# Redesigning a minibinder against a bacterial heme-binding protein

Target sequence: MNKSLPRASISLAMAKKMAQAAEDKAIKINVPVVISVVDCGANTLLIQRMDNAFVTSVDISLNKAWSACCLKQPTHEITDVVQPGQSLYGLQLTNQQRIVIFGGGFPIIENGQVIGAVGVSGGTVEQDMEIARSALDCFNAE

Starting binder sequence: SDREEELARLAQFIVNQVGAAFPDPEARREAAIQMVEEFARAEGFGSDETAQILERVLALLEND

Here is the predicted structure of the unmutated complex.
């Protein structure tokens, strides 16, 4: 039996590249956002707030990344299962209400393992997801 | 005016956030009302501006 578990975690260098790719997309579609990247333990690696992005998007983007990392799935996949009558109704009330139940958070996956996550907030959910996917595309292209 | 554009932008942002999270219209409205005070304060709007943001949010939700 192994006494410990190794965990791969995204590097800050890669997180910076991902954040820049997300920002480039946000500029292209003219949506000011906050971009957050967390490591494999959901610890903050970076928060990048574009000029004119809403201050409240700082916390929201970080919590999107945190939620995606902890739940090991995109945040848009949570919405339906937390509605009244659904199997996880009330999940959003746990963890001091930190769990985000709408899109814009994505885990970063390498070799089947979650090594971190990215979160984007500032536009519509669809815009946030589009921007976050540009960060993932950057990661996957490396 | 630039200030009025800022009010409209924040109102629309709040409506977008609650629309994504709350399919139920009453829950959506309640969440939006709670967000207006906190978000307007975070952006540095005063009480009169906060009231205008609330009016815009409620109008936008009625037209959904």

All structures and effects on binding described here come from computational prediction, not from laboratory experiments.

## Design 1

The starting binder is the first template, meaning the best design so far. Its loop residue Pro23 rests on target Gln83, and Ala42 in helix 2 grazes target Val55 and Thr56. How do P23Y and A42V affect binding?

Prediction: Modelled binding improves greatly, and this becomes the template. Tyr23 packs against target Thr79, Asp80 and Gln83, hydrogen-bonding to Asp80 and, through its backbone, to Gln83. Val42 settles against Val55 and Thr56. Both larger side chains probably fill spare room, though their contributions cannot be separated.

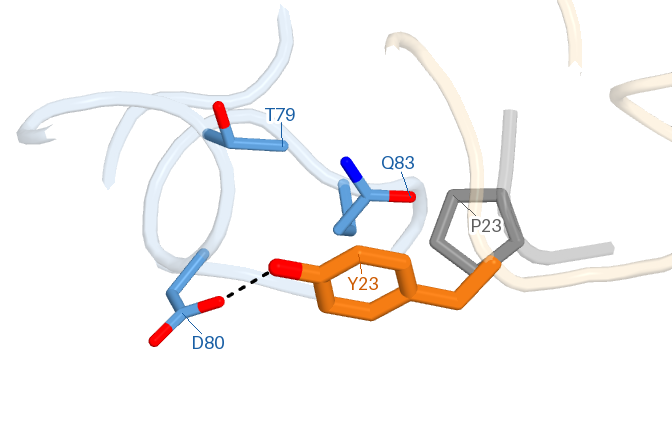
P23Y beside target Thr79, Asp80 and Gln83, with the old side chain gray, the new one orange and target residues blue. Dashes in these pictures mark polar contacts in a single prediction; a bond that most other predictions lack is treated as absent in the text.

## Design 2

Binder Phe13, in helix 1, lies against target Phe54, Ile60 and Gly122. Does F13K leave binding better or worse than the template's?

Prediction: Far worse, so the template stays. No reliable bound arrangement emerges. A charged lysine probably suits this largely nonpolar patch poorly.

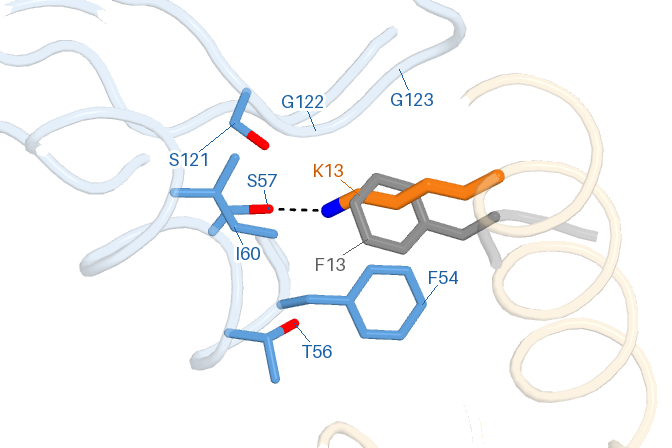
F13K with target Phe54, Thr56, Ser57, Ile60 and Ser121 to Gly123.

## Design 3

Binder Leu10, also in helix 1, touches target Phe54. Is L10M worth pursuing?

Prediction: Yes, it is expected to bind better and is kept. Met10 still touches Phe54. Binder Phe13 gains target Gly123, and binder Asn16 meets target Thr124 and hydrogen-bonds to the Val125 backbone, while some other packing is lost. Flexible methionine may let the helix settle differently.

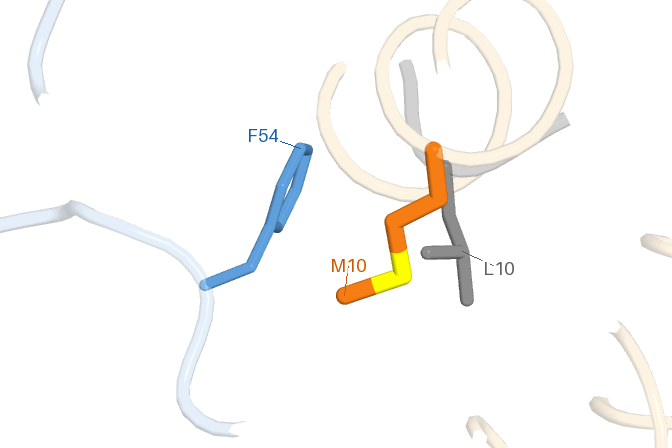
L10M beside target Phe54.

## Design 4

Binder Arg9, in helix 1, touches target Phe54 and hydrogen-bonds to the Asn52 backbone. Binder Glu43, in helix 2, hydrogen-bonds to the target's Val55 and Thr56 backbone and Thr56 side chain. What is the outcome of R9F with E43T?

Prediction: Computed binding is severely impaired, and neither mutation is kept. Phe9 retains the Phe54 contact, but Thr43 only brushes Thr56. Both positions lose their hydrogen bonds, a likely cause.

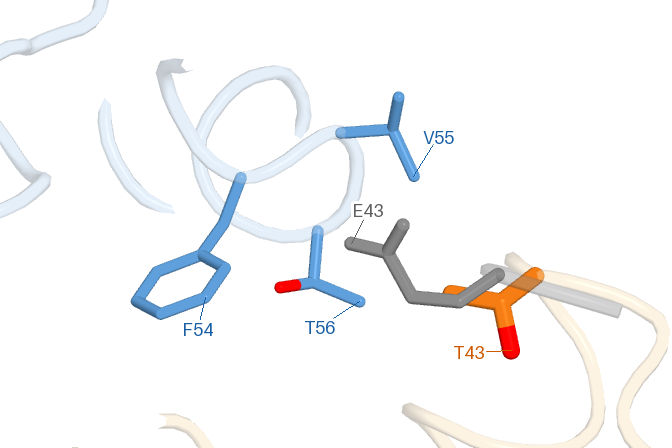
E43T with target Phe54, Val55 and Thr56.

## Design 5

In binder helix 2, Phe39 contacts target Phe54 and Thr56, while Glu43 bonds to target Val55 and Thr56. Is binding better or worse with F39I and E43D?

Prediction: Worse, and the template stands. Ile39 touches only Thr56, and Asp43 touches Val55 without hydrogen bonds. Aspartate keeps the charge but may lack the reach, although losing the ring at position 39 could also matter.

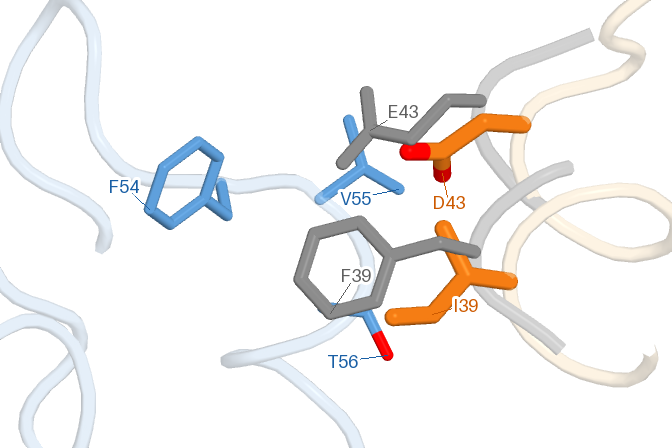
E43D and F39I with target Phe54, Val55 and Thr56.

## Design 6

The template's Arg9 bonds to the backbone of target Asn52 and leans on Phe54. Is R9M alone worth keeping?

Prediction: No, it is modelled to bind worse. Met9 loses the hydrogen bond and scarcely reaches Phe54, and binder Glu43 loses its bonds to target Thr56. Arginine's length and polar tip seem to help seat the binder.

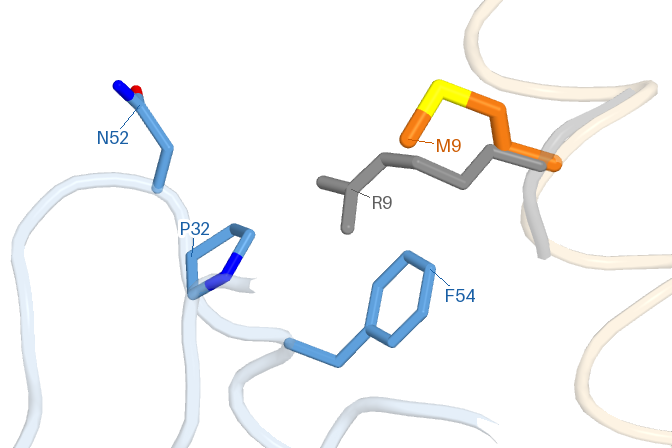
R9M with target Pro32, Asn52 and Phe54.

## Design 7

Binder Arg9 and Glu43 both hydrogen-bond to the target backbone, on either side of Phe54. What do R9E and E43L do to binding?

Prediction: Expected binding falls sharply, so both are dropped. Glu9 merely grazes Phe54, Leu43 rests on target Thr56, and binder Met10 leaves Phe54. Leucine's side chain cannot hydrogen-bond, and the missing bonds at both positions probably contribute.

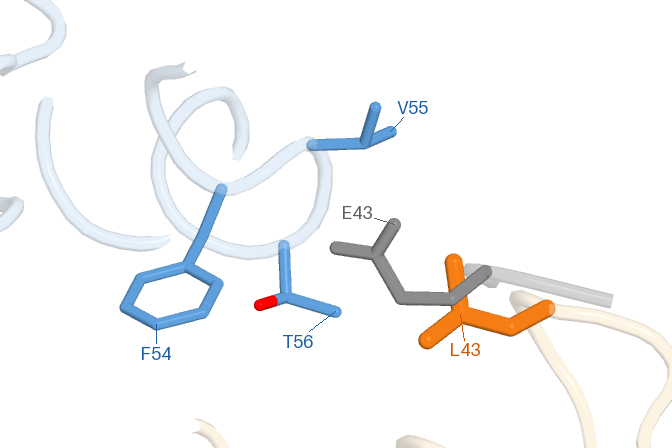
E43L with target Phe54, Val55 and Thr56.

## Design 8

Phe22, in the binder's loop, sits against target Ile101. Does F22Y bind better or worse than the template?

Prediction: Neither; computed binding looks about equal, and Phe22 stays. Tyr22 keeps Ile101 and adds a hydrogen bond to target Gln92. Binder Asn16 and Glu43 each lose a bond, perhaps cancelling the gain.

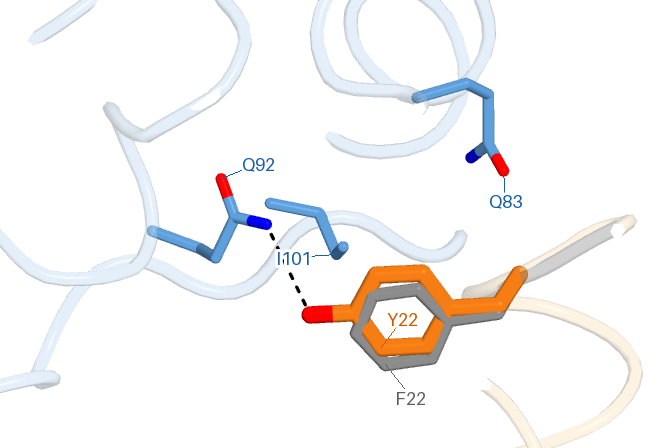
F22Y with target Gln83, Gln92 and Ile101.

## Design 9

In binder helix 1, Gln17 touches target Phe102 and Ala20 touches target Val125. Are Q17Y and A20L worth pursuing together?

Prediction: No, modelled binding is far worse. The binder cannot be placed with confidence, so its new contacts are unknown. One or both bulky replacements may crowd this face of the helix.

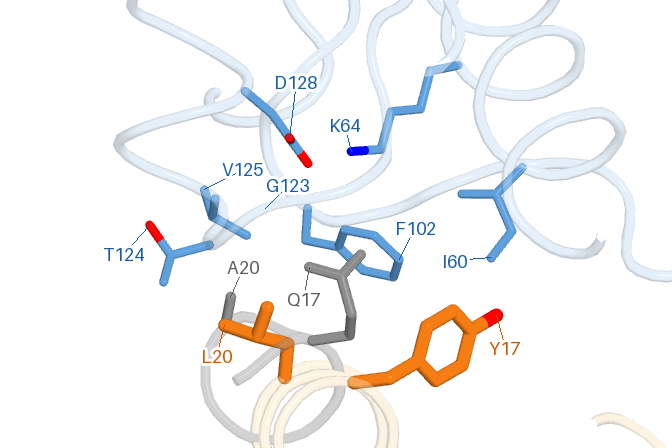
Q17Y and A20L amid target residues including Ile60, Phe102, Val125 and Asp128.

## Design 10

Binder Phe13 covers target Phe54, Ile60, Gly122 and Gly123, while binder Ala20 meets target Val125. How does binding respond to F13N and A20I?

Prediction: It is heavily impaired, with no dependable model of the complex, and the template remains. Polar asparagine may fit position 13 as poorly as lysine, or isoleucine may be too large at position 20.

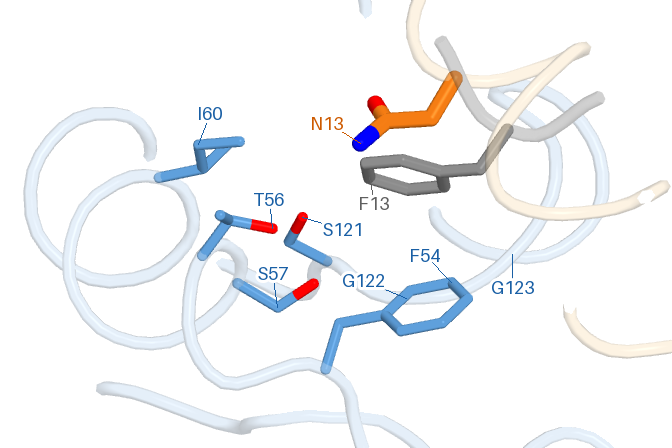
F13N with target Phe54, Thr56, Ser57, Ile60 and Ser121 to Gly123.

## Design 11

Ala21, ending binder helix 1, touches target Ile101 and Phe102, and its backbone bonds to target Gln83. Does A21M help or hurt?

Prediction: It helps modelled binding and joins the template. Met21 keeps the same partners, and its longer nonpolar side chain probably covers them more fully. Among other shifts, binder Ala20 gains target Phe102, and binder Phe39 trades target Phe54 for Ile60.

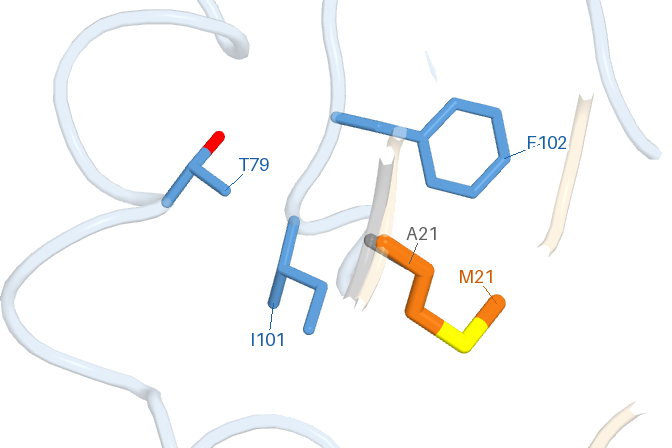
A21M with target Thr79, Ile101 and Phe102.

## Design 12

Binder Gln17 now only skims target Ile60, Phe102 and Gly123, while binder Phe39 rests on target Thr56 and Ile60. Is Q17E with F39Y worth pursuing?

Prediction: Yes, better binding is expected, and both carry forward. Glu17 packs against Phe102, and Tyr39 keeps the old ring's partners. Closer packing at position 17 may help, but neither mutation is tested alone.

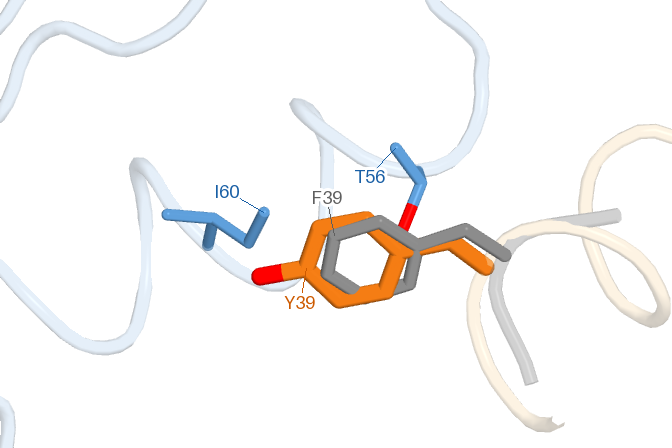
F39Y with target Thr56 and Ile60.

## Design 13

Binder Met21 lies against target Ile101 and Phe102, and binder Tyr39 against target Thr56 and Ile60. What follows from M21V and Y39E?

Prediction: Computed binding is greatly impaired, and both are discarded. No trustworthy placement is found. Valine is short and branched near the backbone, while glutamate puts charge beside a nonpolar residue; either might disrupt the fit.

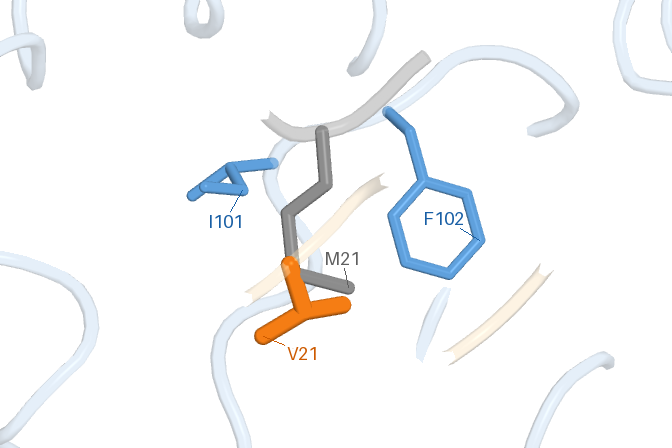
M21V with target Ile101 and Phe102.

## Design 14

Binder Phe13 contacts target Phe54, Ile60 and Gly122, and binder Asn16 hardly reaches target Thr124. Binder Gly19 (helix 1) and Gln52 (helix 3) make no lasting target contact. Do F13M, N16S, G19R and Q52E leave binding better or worse?

Prediction: Better, and all four enter the template. Met13 packs against target Phe54, Gly122 and Gly123. Ser16 meets target Thr124 and Val125, hydrogen-bonding to the latter's backbone. Binder Glu6 gains target Phe54, though the binder's loop loses some packing. Arg19 and Glu52 still lack steady contacts, so positions 13 and 16 are plausible contributors, but neither is isolated.

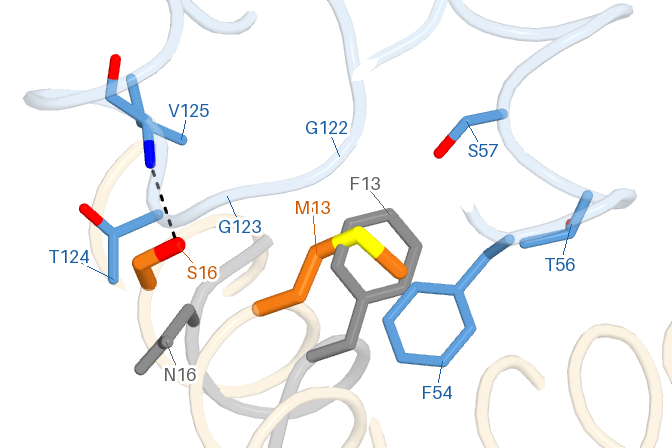
F13M and N16S with target Phe54, Thr56, Ser57 and Gly122 to Val125.

## Design 15

Binder Glu17 touches target Phe102 and Val125, close to the like-charged Asp128. Binder Glu43 bonds to the backbone of target Val55 and Thr56. Do E17G and E43F merit keeping?

Prediction: No, modelled binding is far worse. Gly17 only brushes Val125, and Phe43 contacts Val55 and Thr56 without hydrogen bonds. Lost bonds, lost packing and glycine's tendency to loosen helices may outweigh any relief of charge repulsion.

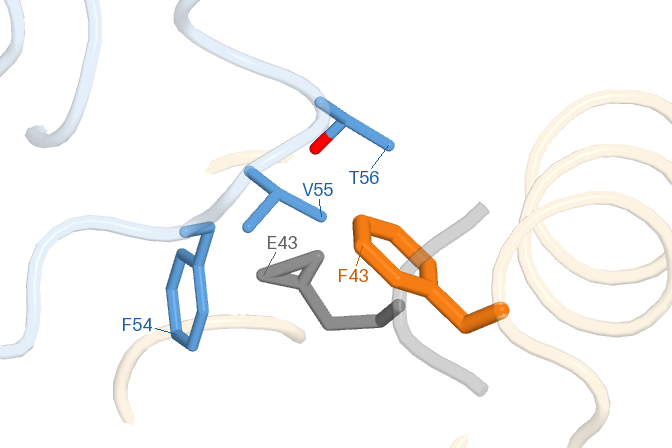
E43F with target Phe54, Val55 and Thr56.

## Design 16

Binder Ser16 touches target Thr124 and Val125 and bonds to the Val125 backbone. How does S16T affect binding?

Prediction: Computed binding is essentially unchanged, and Ser16 stays. Thr16 makes the same contacts, suggesting that its extra methyl group is tolerated but adds little.

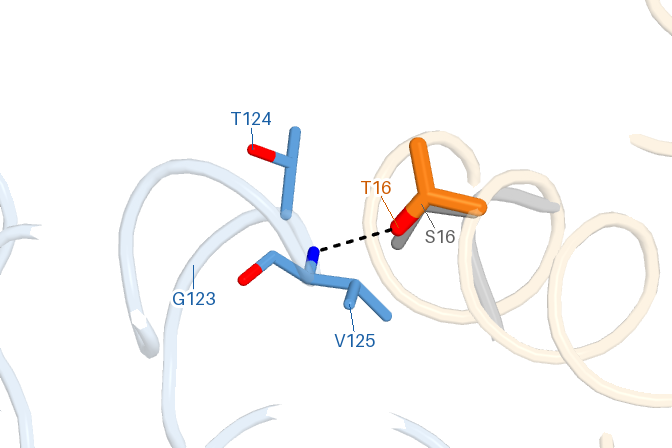
S16T with target Gly123, Thr124 and Val125.

## What the target wants from a binder

Design 14 is the best overall, with a confidently modelled interface and far better predicted binding than the start. It carries L10M, F13M, N16S, Q17E, G19R, A21M, P23Y, F39Y, A42V and Q52E.

Final sequence: SDREEELARMAQMIVSEVRAMFYDPEARREAAIQMVEEYARVEGFGSDETAEILERVLALLEND

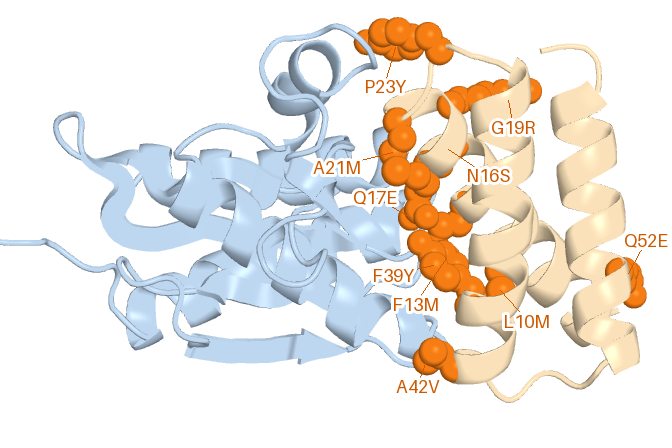
The final complex, with the target pale blue, the binder pale orange and side chains that differ from the start as orange spheres.

The predictions favor nonpolar cover for two target patches: Phe54, by binder Met10 and Met13, and Ile101 and Phe102, by binder Met21. They also prefer arginine at binder position 9, although in the final complex it packs against target Pro32 and Phe54 without its earlier hydrogen bond. An aromatic ring at binder position 39 and valine at 42 cover target Val55, Thr56 and Ile60, while binder Glu17 rests on target Phe102 and Val125.

The favored hydrogen bonds run from binder Glu43 to the target's Val55 and Thr56 backbone, from binder Tyr23 to target Asp80, and from serine or threonine at binder position 16 to the target's Val125 backbone.

On the binder, the predictions argue against lysine or asparagine at 13, replacing Arg9 or Glu43, glycine or tyrosine at 17, bulk at 20, valine at 21 and losing the ring at 39. Apart from F13K and R9M, these warnings rest on combined mutations, so the blame for any single position is uncertain.